# Mutating a minibinder against a Gilliamella DUF551 protein

The target is a DUF551 domain-containing protein from Gilliamella, and the sequence used here may be one domain of it.

Target sequence: MAKLNWRDASKELPAGADEDGLPVMCLTLLFYKGRPIFGKDWISSATKKWAHGDDTVKYWVYLSEIPLPEE

The binder is a helical minibinder of 90 residues.

Starting sequence: SLRKFMMRVISEIIAGGLDISGMSREEKLATLAIALIVEENVPEEYRDFIRKLKKELRKELGVSEGEPEVKELKKLFEEAAKEIIYDLLN

The site on the target is mostly loop. One stretch includes D20, G21, L22, P23 and M25, another includes W42, S44, S45, A46, T47, A51 and H52, and K40 lies on a strand. The binder meets it mainly with helix 1 and the end of helix 4.

All structures and outcomes here come from computation, and none reflects a measured affinity. Each design mutates the baseline, meaning the best design so far, and is compared with it.

## 1. I14S

Following I14S, the complex with the target is predicted to be less stable. In the baseline, I14 on helix 1 packs against target W42, whereas the mutant cannot be placed on the target with confidence. Serine is small and polar, so it probably fails to cover the tryptophan ring as isoleucine does. I14 stays.

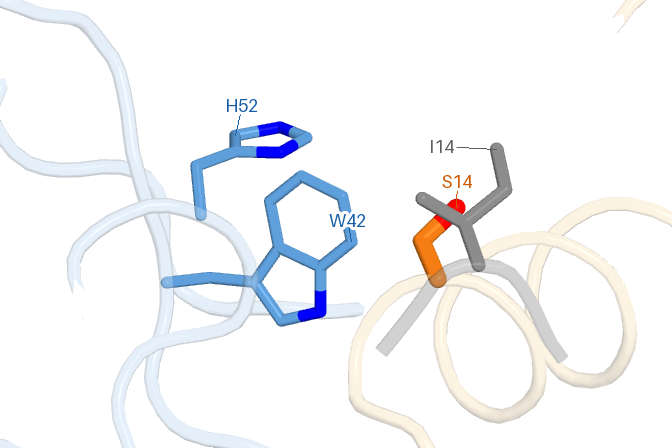
I14S overlaid on the baseline pose near target W42 and H52, with the old side chain in gray, the new one in orange and target residues in blue. Only one of the repeated predictions is pictured each time, with dashes for its possible hydrogen bonds; some don't hold up in repeat predictions, and the text doesn't count them.

## 2. S11V and L88I

For the binder carrying S11V and L88I, predicted association is disfavored relative to the baseline. S11 on helix 1 normally rests against target P23 and W42. L88 on helix 4 also lies against W42, and its backbone hydrogen-bonds to target H52.

No reliable pose emerges for the mutant. Both new residues branch at the beta carbon, which could crowd the interface or strain a helix, but their effects cannot be separated. Neither is kept.

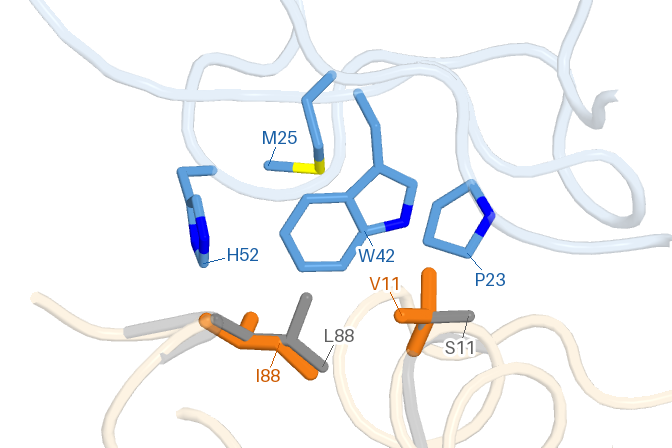
S11V and L88I overlaid on the baseline pose, with target P23, M25, W42 and H52.

## 3. L88K and L89I

With L88K and L89I, predicted binding is reduced. L88 contacts target W42 and H52, while its neighbor L89 only grazes H52, and the mutant's placement is uncertain. A charged lysine in place of a leucine packed against tryptophan is the likelier problem, though L89I may contribute. Both leucines remain.

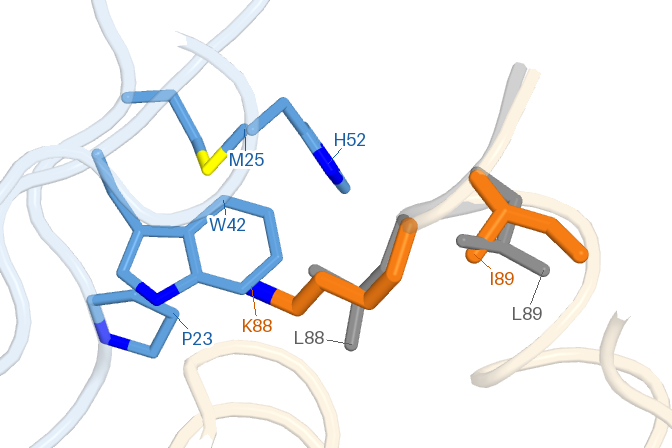
L88K and L89I overlaid on the baseline pose, with target P23, M25, W42 and H52.

## 4. D87Y

For D87Y, predicted affinity is greatly improved. D87, near the end of helix 4, hydrogen-bonds to target K40 through its backbone. Tyrosine preserves that bond and adds packing against target M25. Elsewhere, binder L88 now reaches M25 too, and binder M7 meets target P23.

Aromatic rings pair well with methionine's polarizable side chain, so the gain plausibly comes from covering nonpolar surface that aspartate leaves unused. This design becomes the baseline.

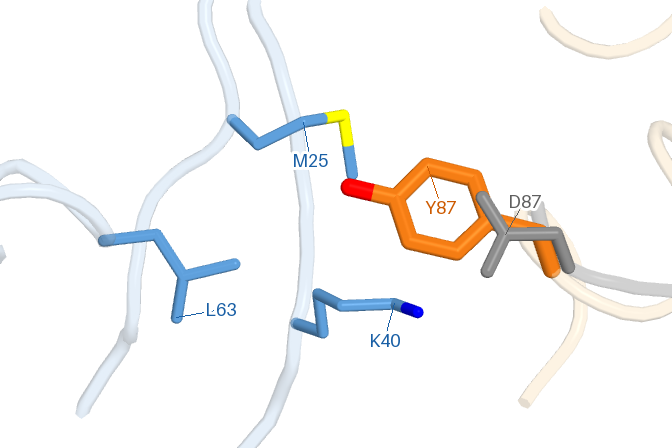
D87Y with target M25, K40 and L63.

## 5. E79S and L88F

In terms of predicted binding, E79S with L88F is an improvement over the baseline. Position 79 on helix 4 has no persistent target contact as either residue. At position 88, phenylalanine retains leucine's packing on target M25 and W42 and the backbone bond to H52, and extends to P23. Meanwhile, binder K4 stops packing against target D20, and binder M7 loses P23.

A broad ring spanning proline, methionine and tryptophan is the likely source of the gain, although an indirect effect of E79S cannot be excluded. Both mutations enter the baseline.

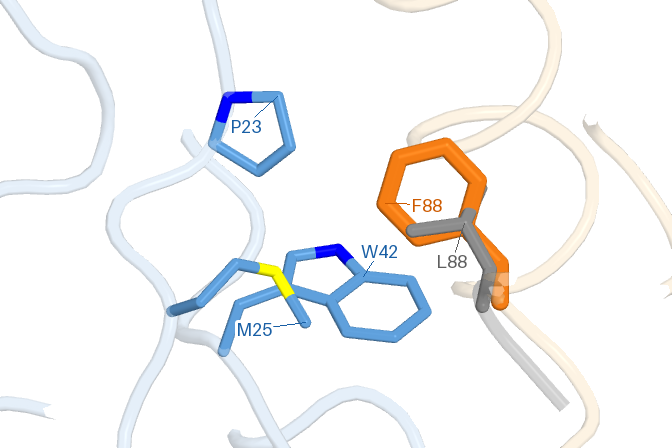
L88F with target P23, M25 and W42.

## 6. F88V

Following F88V, the modelled complex is much less stable. Where F88 spans target P23, M25 and W42, the valine mutant has no dependable pose. Hydrophobicity alone seems insufficient here, since valine is probably too short to reach across the patch. F88 is retained.

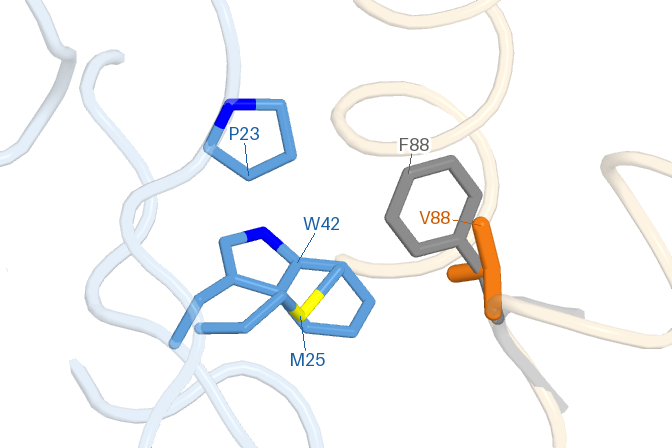
F88V with target P23, M25 and W42.

## 7. E12S

For the binder carrying E12S, predicted association is strongly disfavored. E12 on helix 1 lies against target S44, hydrogen-bonds to it, and also bonds to the backbone of target S45 and A46. With serine, the binder's position becomes uncertain.

A carboxylate can accept several hydrogen bonds from a loop at once, and a short hydroxyl side chain presumably cannot reproduce that arrangement. E12 stays.

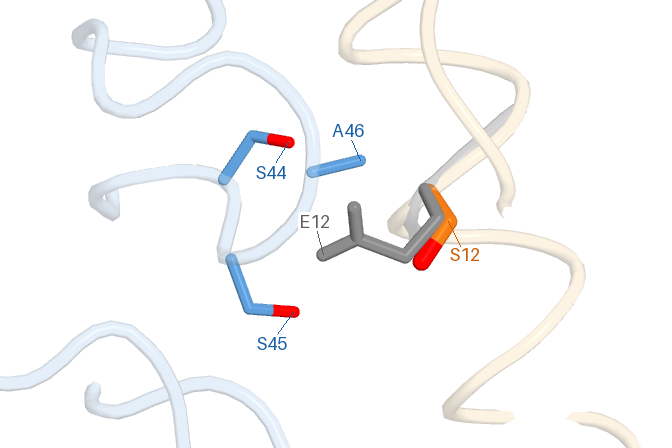
E12S overlaid on the baseline pose, with target S44, S45 and A46.

## 8. E12Y

With E12Y, predicted binding is sharply reduced. Glutamate's hydrogen bonds to the target's S44 to A46 loop give way to a complex that cannot be modelled confidently. Tyrosine has length and a polar tip, but its bulky ring and neutral hydroxyl appear to be poor substitutes for a carboxylate. The baseline is unchanged.

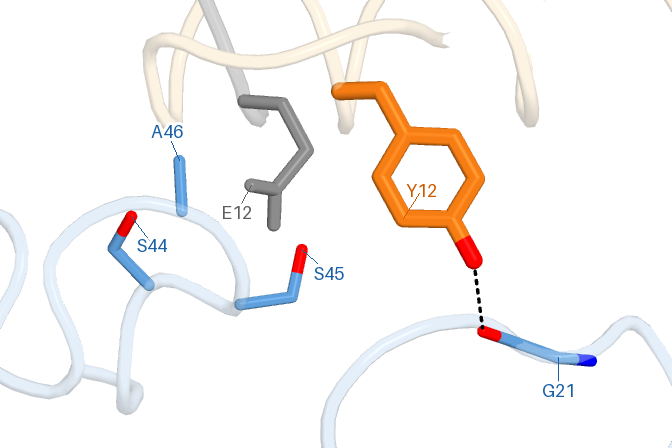
E12Y with target G21, S44, S45 and A46.

## 9. F88Y

For F88Y, predicted affinity is essentially unaltered. Tyrosine makes the same contacts as phenylalanine, packing on target P23, M25 and W42 with a backbone bond to H52. Binder K4 also regains its packing against target D20.

The shared ring seems to do the work, with the hydroxyl tolerated but finding no hydrogen-bond partner on the target. Without a clear gain, the baseline keeps F88.

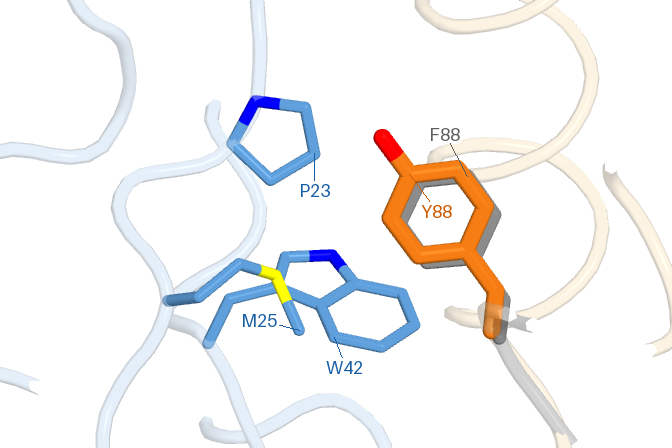
F88Y with target P23, M25 and W42.

## 10. M7K and A15V

In terms of predicted binding, M7K with A15V is a long step backward. Both positions lie on helix 1, where M7 by now only brushes target L22 and A15 sits against target A51. The mutant yields no trustworthy pose.

Valine may crowd a space suited to alanine, or lysine may bring unwelcome charge near the target's leucine. This design cannot distinguish the two, and both mutations are dropped.

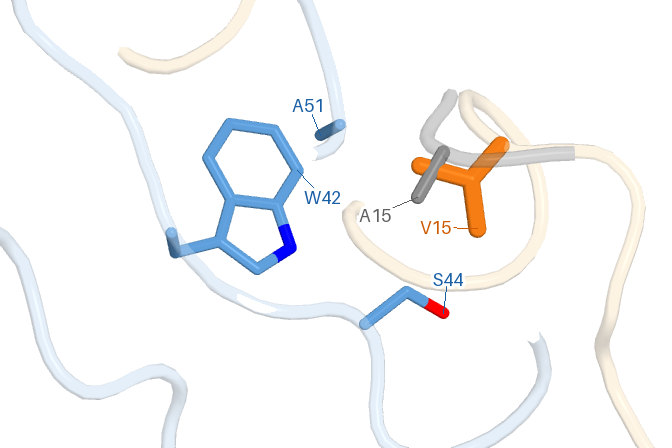
A15V with target W42, S44 and A51.

## 11. E12I

Following E12I, the complex is predicted to be far less stable, and its geometry is uncertain. Isoleucine has no side-chain group to replace glutamate's hydrogen bonds with target S44, S45 and A46. Nonpolar bulk apparently cannot compensate at this polar loop, so E12 remains.

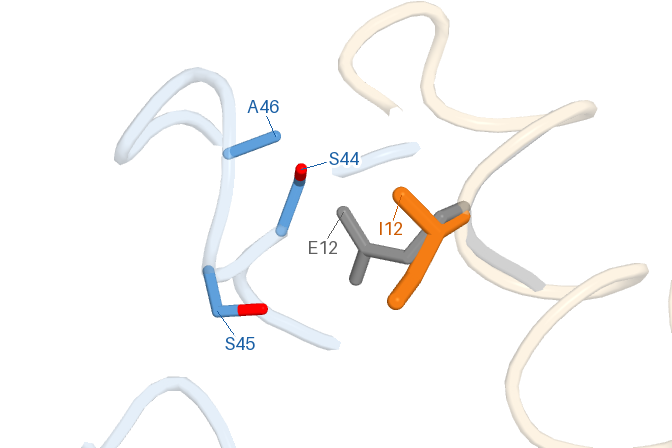
E12I overlaid on the baseline pose, with target S44, S45 and A46.

## 12. A15T

For the binder carrying A15T, computed association is heavily disfavored relative to the baseline. Threonine keeps alanine's contact with target A51, adds packing on target W42 and S44, and hydrogen-bonds to S44. However, binder E12 loses both its packing and its bond with S44, along with its bond to the S45 backbone.

Positions 12 and 15 lie about one helical turn apart, and threonine seems to displace the more valuable partner from the loop. A mutation can add contacts of its own and still worsen the modelled interface. A15 stays.

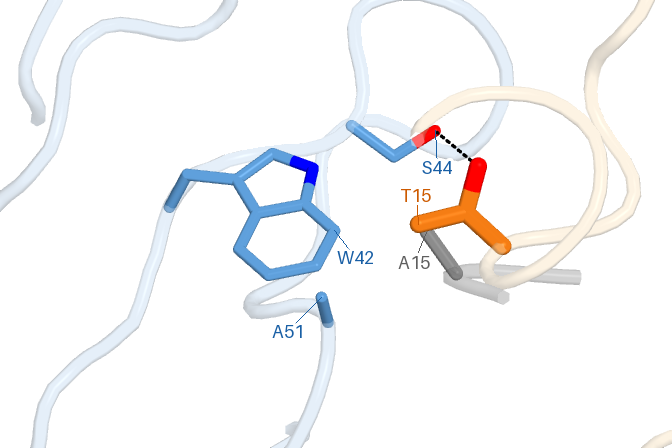
A15T with target W42, S44 and A51.

## 13. Y46K

With Y46K, predicted binding is improved. In the baseline, binder Y46 on helix 3 packs against target H52, while lysine only skims target A51 and H52.

The contacts do not explain this gain. Lysine's charge might complement the somewhat acidic target at a distance, but that is conjecture. K46 joins the baseline.

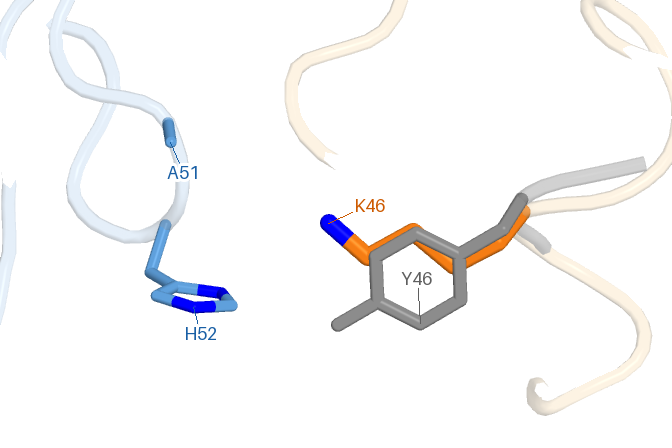
Y46K with target A51 and H52.

## 14. L18I

For L18I, predicted affinity is about the same. Position 18 lies in a binder loop, and both leucine and isoleucine make only glancing contact with target A46. Exchanging similar side chains at the rim probably changes little. The baseline keeps L18.

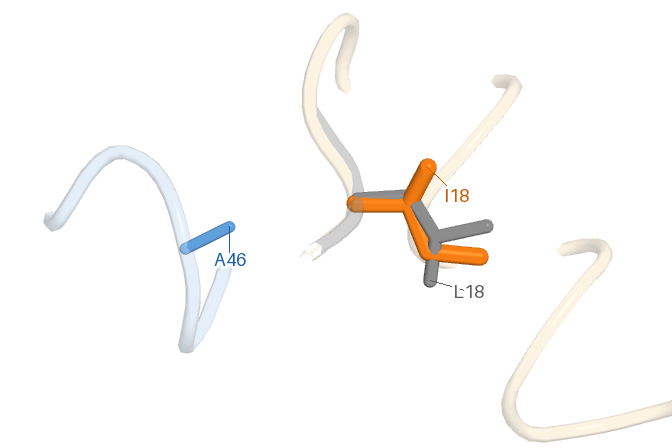
L18I with target A46.

## 15. E12T

In terms of predicted binding, E12T is a major setback. Glutamate engages target S44, S45 and A46, whereas threonine makes no lasting contact with the target. As with serine, a hydroxyl on a short side chain seems unable to stand in for a carboxylate on a long one. E12 is kept.

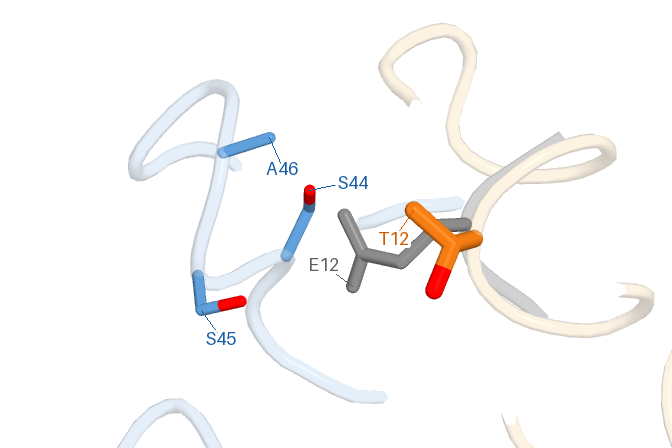
E12T with target S44, S45 and A46.

## 16. A15S

Following A15S, the computed complex is much less stable. Serine gives up alanine's contact with target A51, instead touching target W42 and S44 and hydrogen-bonding to S44. Binder E12 again loses its hold on S44 and the S45 backbone.

Because serine is only slightly larger than alanine, the repeat of threonine's pattern suggests that a hydroxyl here competes with E12 for the loop. The mutation is discarded.

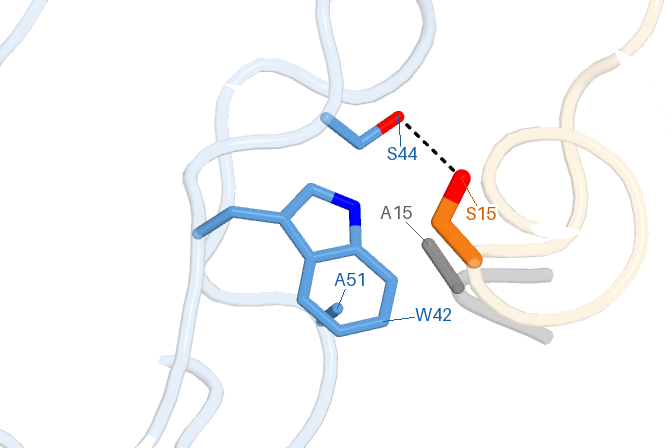
A15S with target W42, S44 and A51.

## 17. R8Q and F88M

For the binder carrying R8Q and F88M, predicted association is strongly disfavored. On helix 1, R8 packs against target G21. Glutamine keeps that contact, adds target L22, and hydrogen-bonds to the backbone of target D20 and G21. At position 88, methionine holds on to target W42 and the backbone bond to H52 but loses P23 and M25. Elsewhere, binder S11 gains a backbone bond to W42, and binder Y87 packs against target K40.

The new contacts do not rescue the design. Losing the ring's broad coverage is a plausible cause, though R8Q is never tested alone and may share responsibility. Neither mutation is carried forward.

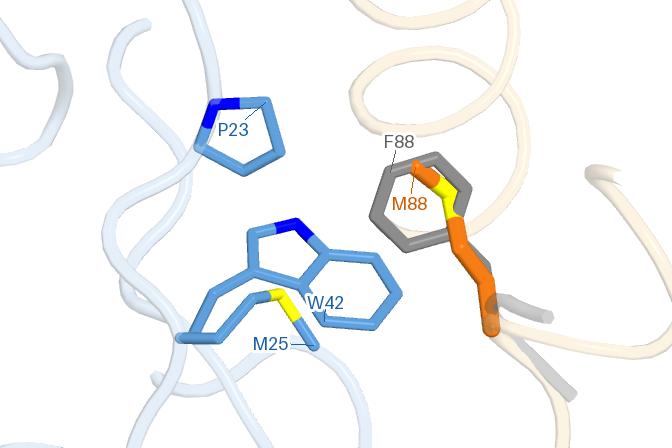
F88M with target P23, M25 and W42.

## What the target wants from a binder

The best design overall is design 13, which carries Y46K, E79S, D87Y and L88F. It is predicted to bind far better than the starting sequence, and its interface is modelled with confidence.

Final sequence: SLRKFMMRVISEIIAGGLDISGMSREEKLATLAIALIVEENVPEEKRDFIRKLKKELRKELGVSEGEPEVKELKKLFESAAKEIIYYFLN

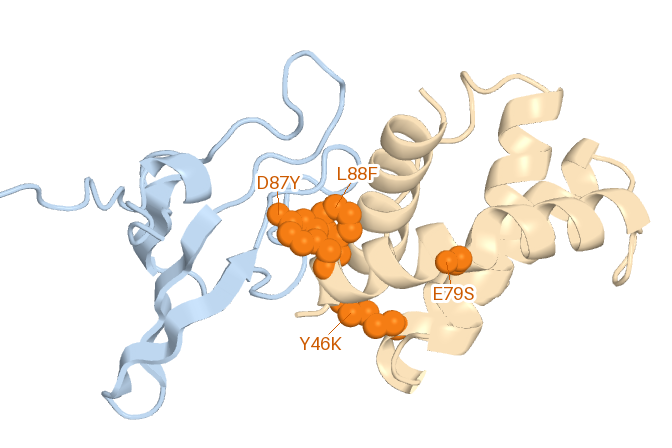
The whole final complex, with the target in pale blue, the binder in pale orange and side chains that differ from the start as orange spheres.

The predictions favor aromatic side chains at the end of helix 4. Binder Y87 covers target M25, and phenylalanine or tyrosine at position 88 spans target P23, M25 and W42, while the backbone at these positions bonds to target K40 and H52. Valine at 88 fares badly. Isoleucine, lysine and methionine also appear in poorer designs, though only alongside other mutations.

On helix 1, the predictions favor glutamate at position 12 to engage the target's S44 to A46 loop, and alanine at 15 to leave that arrangement undisturbed. Nonpolar I14 and small S11 pack against target W42. At the edge, binder K4 forms a salt bridge with target D20 and R8 rests on target G21, though neither is tested in isolation. Lysine is preferred to tyrosine at binder position 46 for unclear reasons.

The changes to avoid, according to these models, are replacing the carboxylate at 12, adding a hydroxyl at 15, and shrinking the nonpolar side chains at 14 and 88.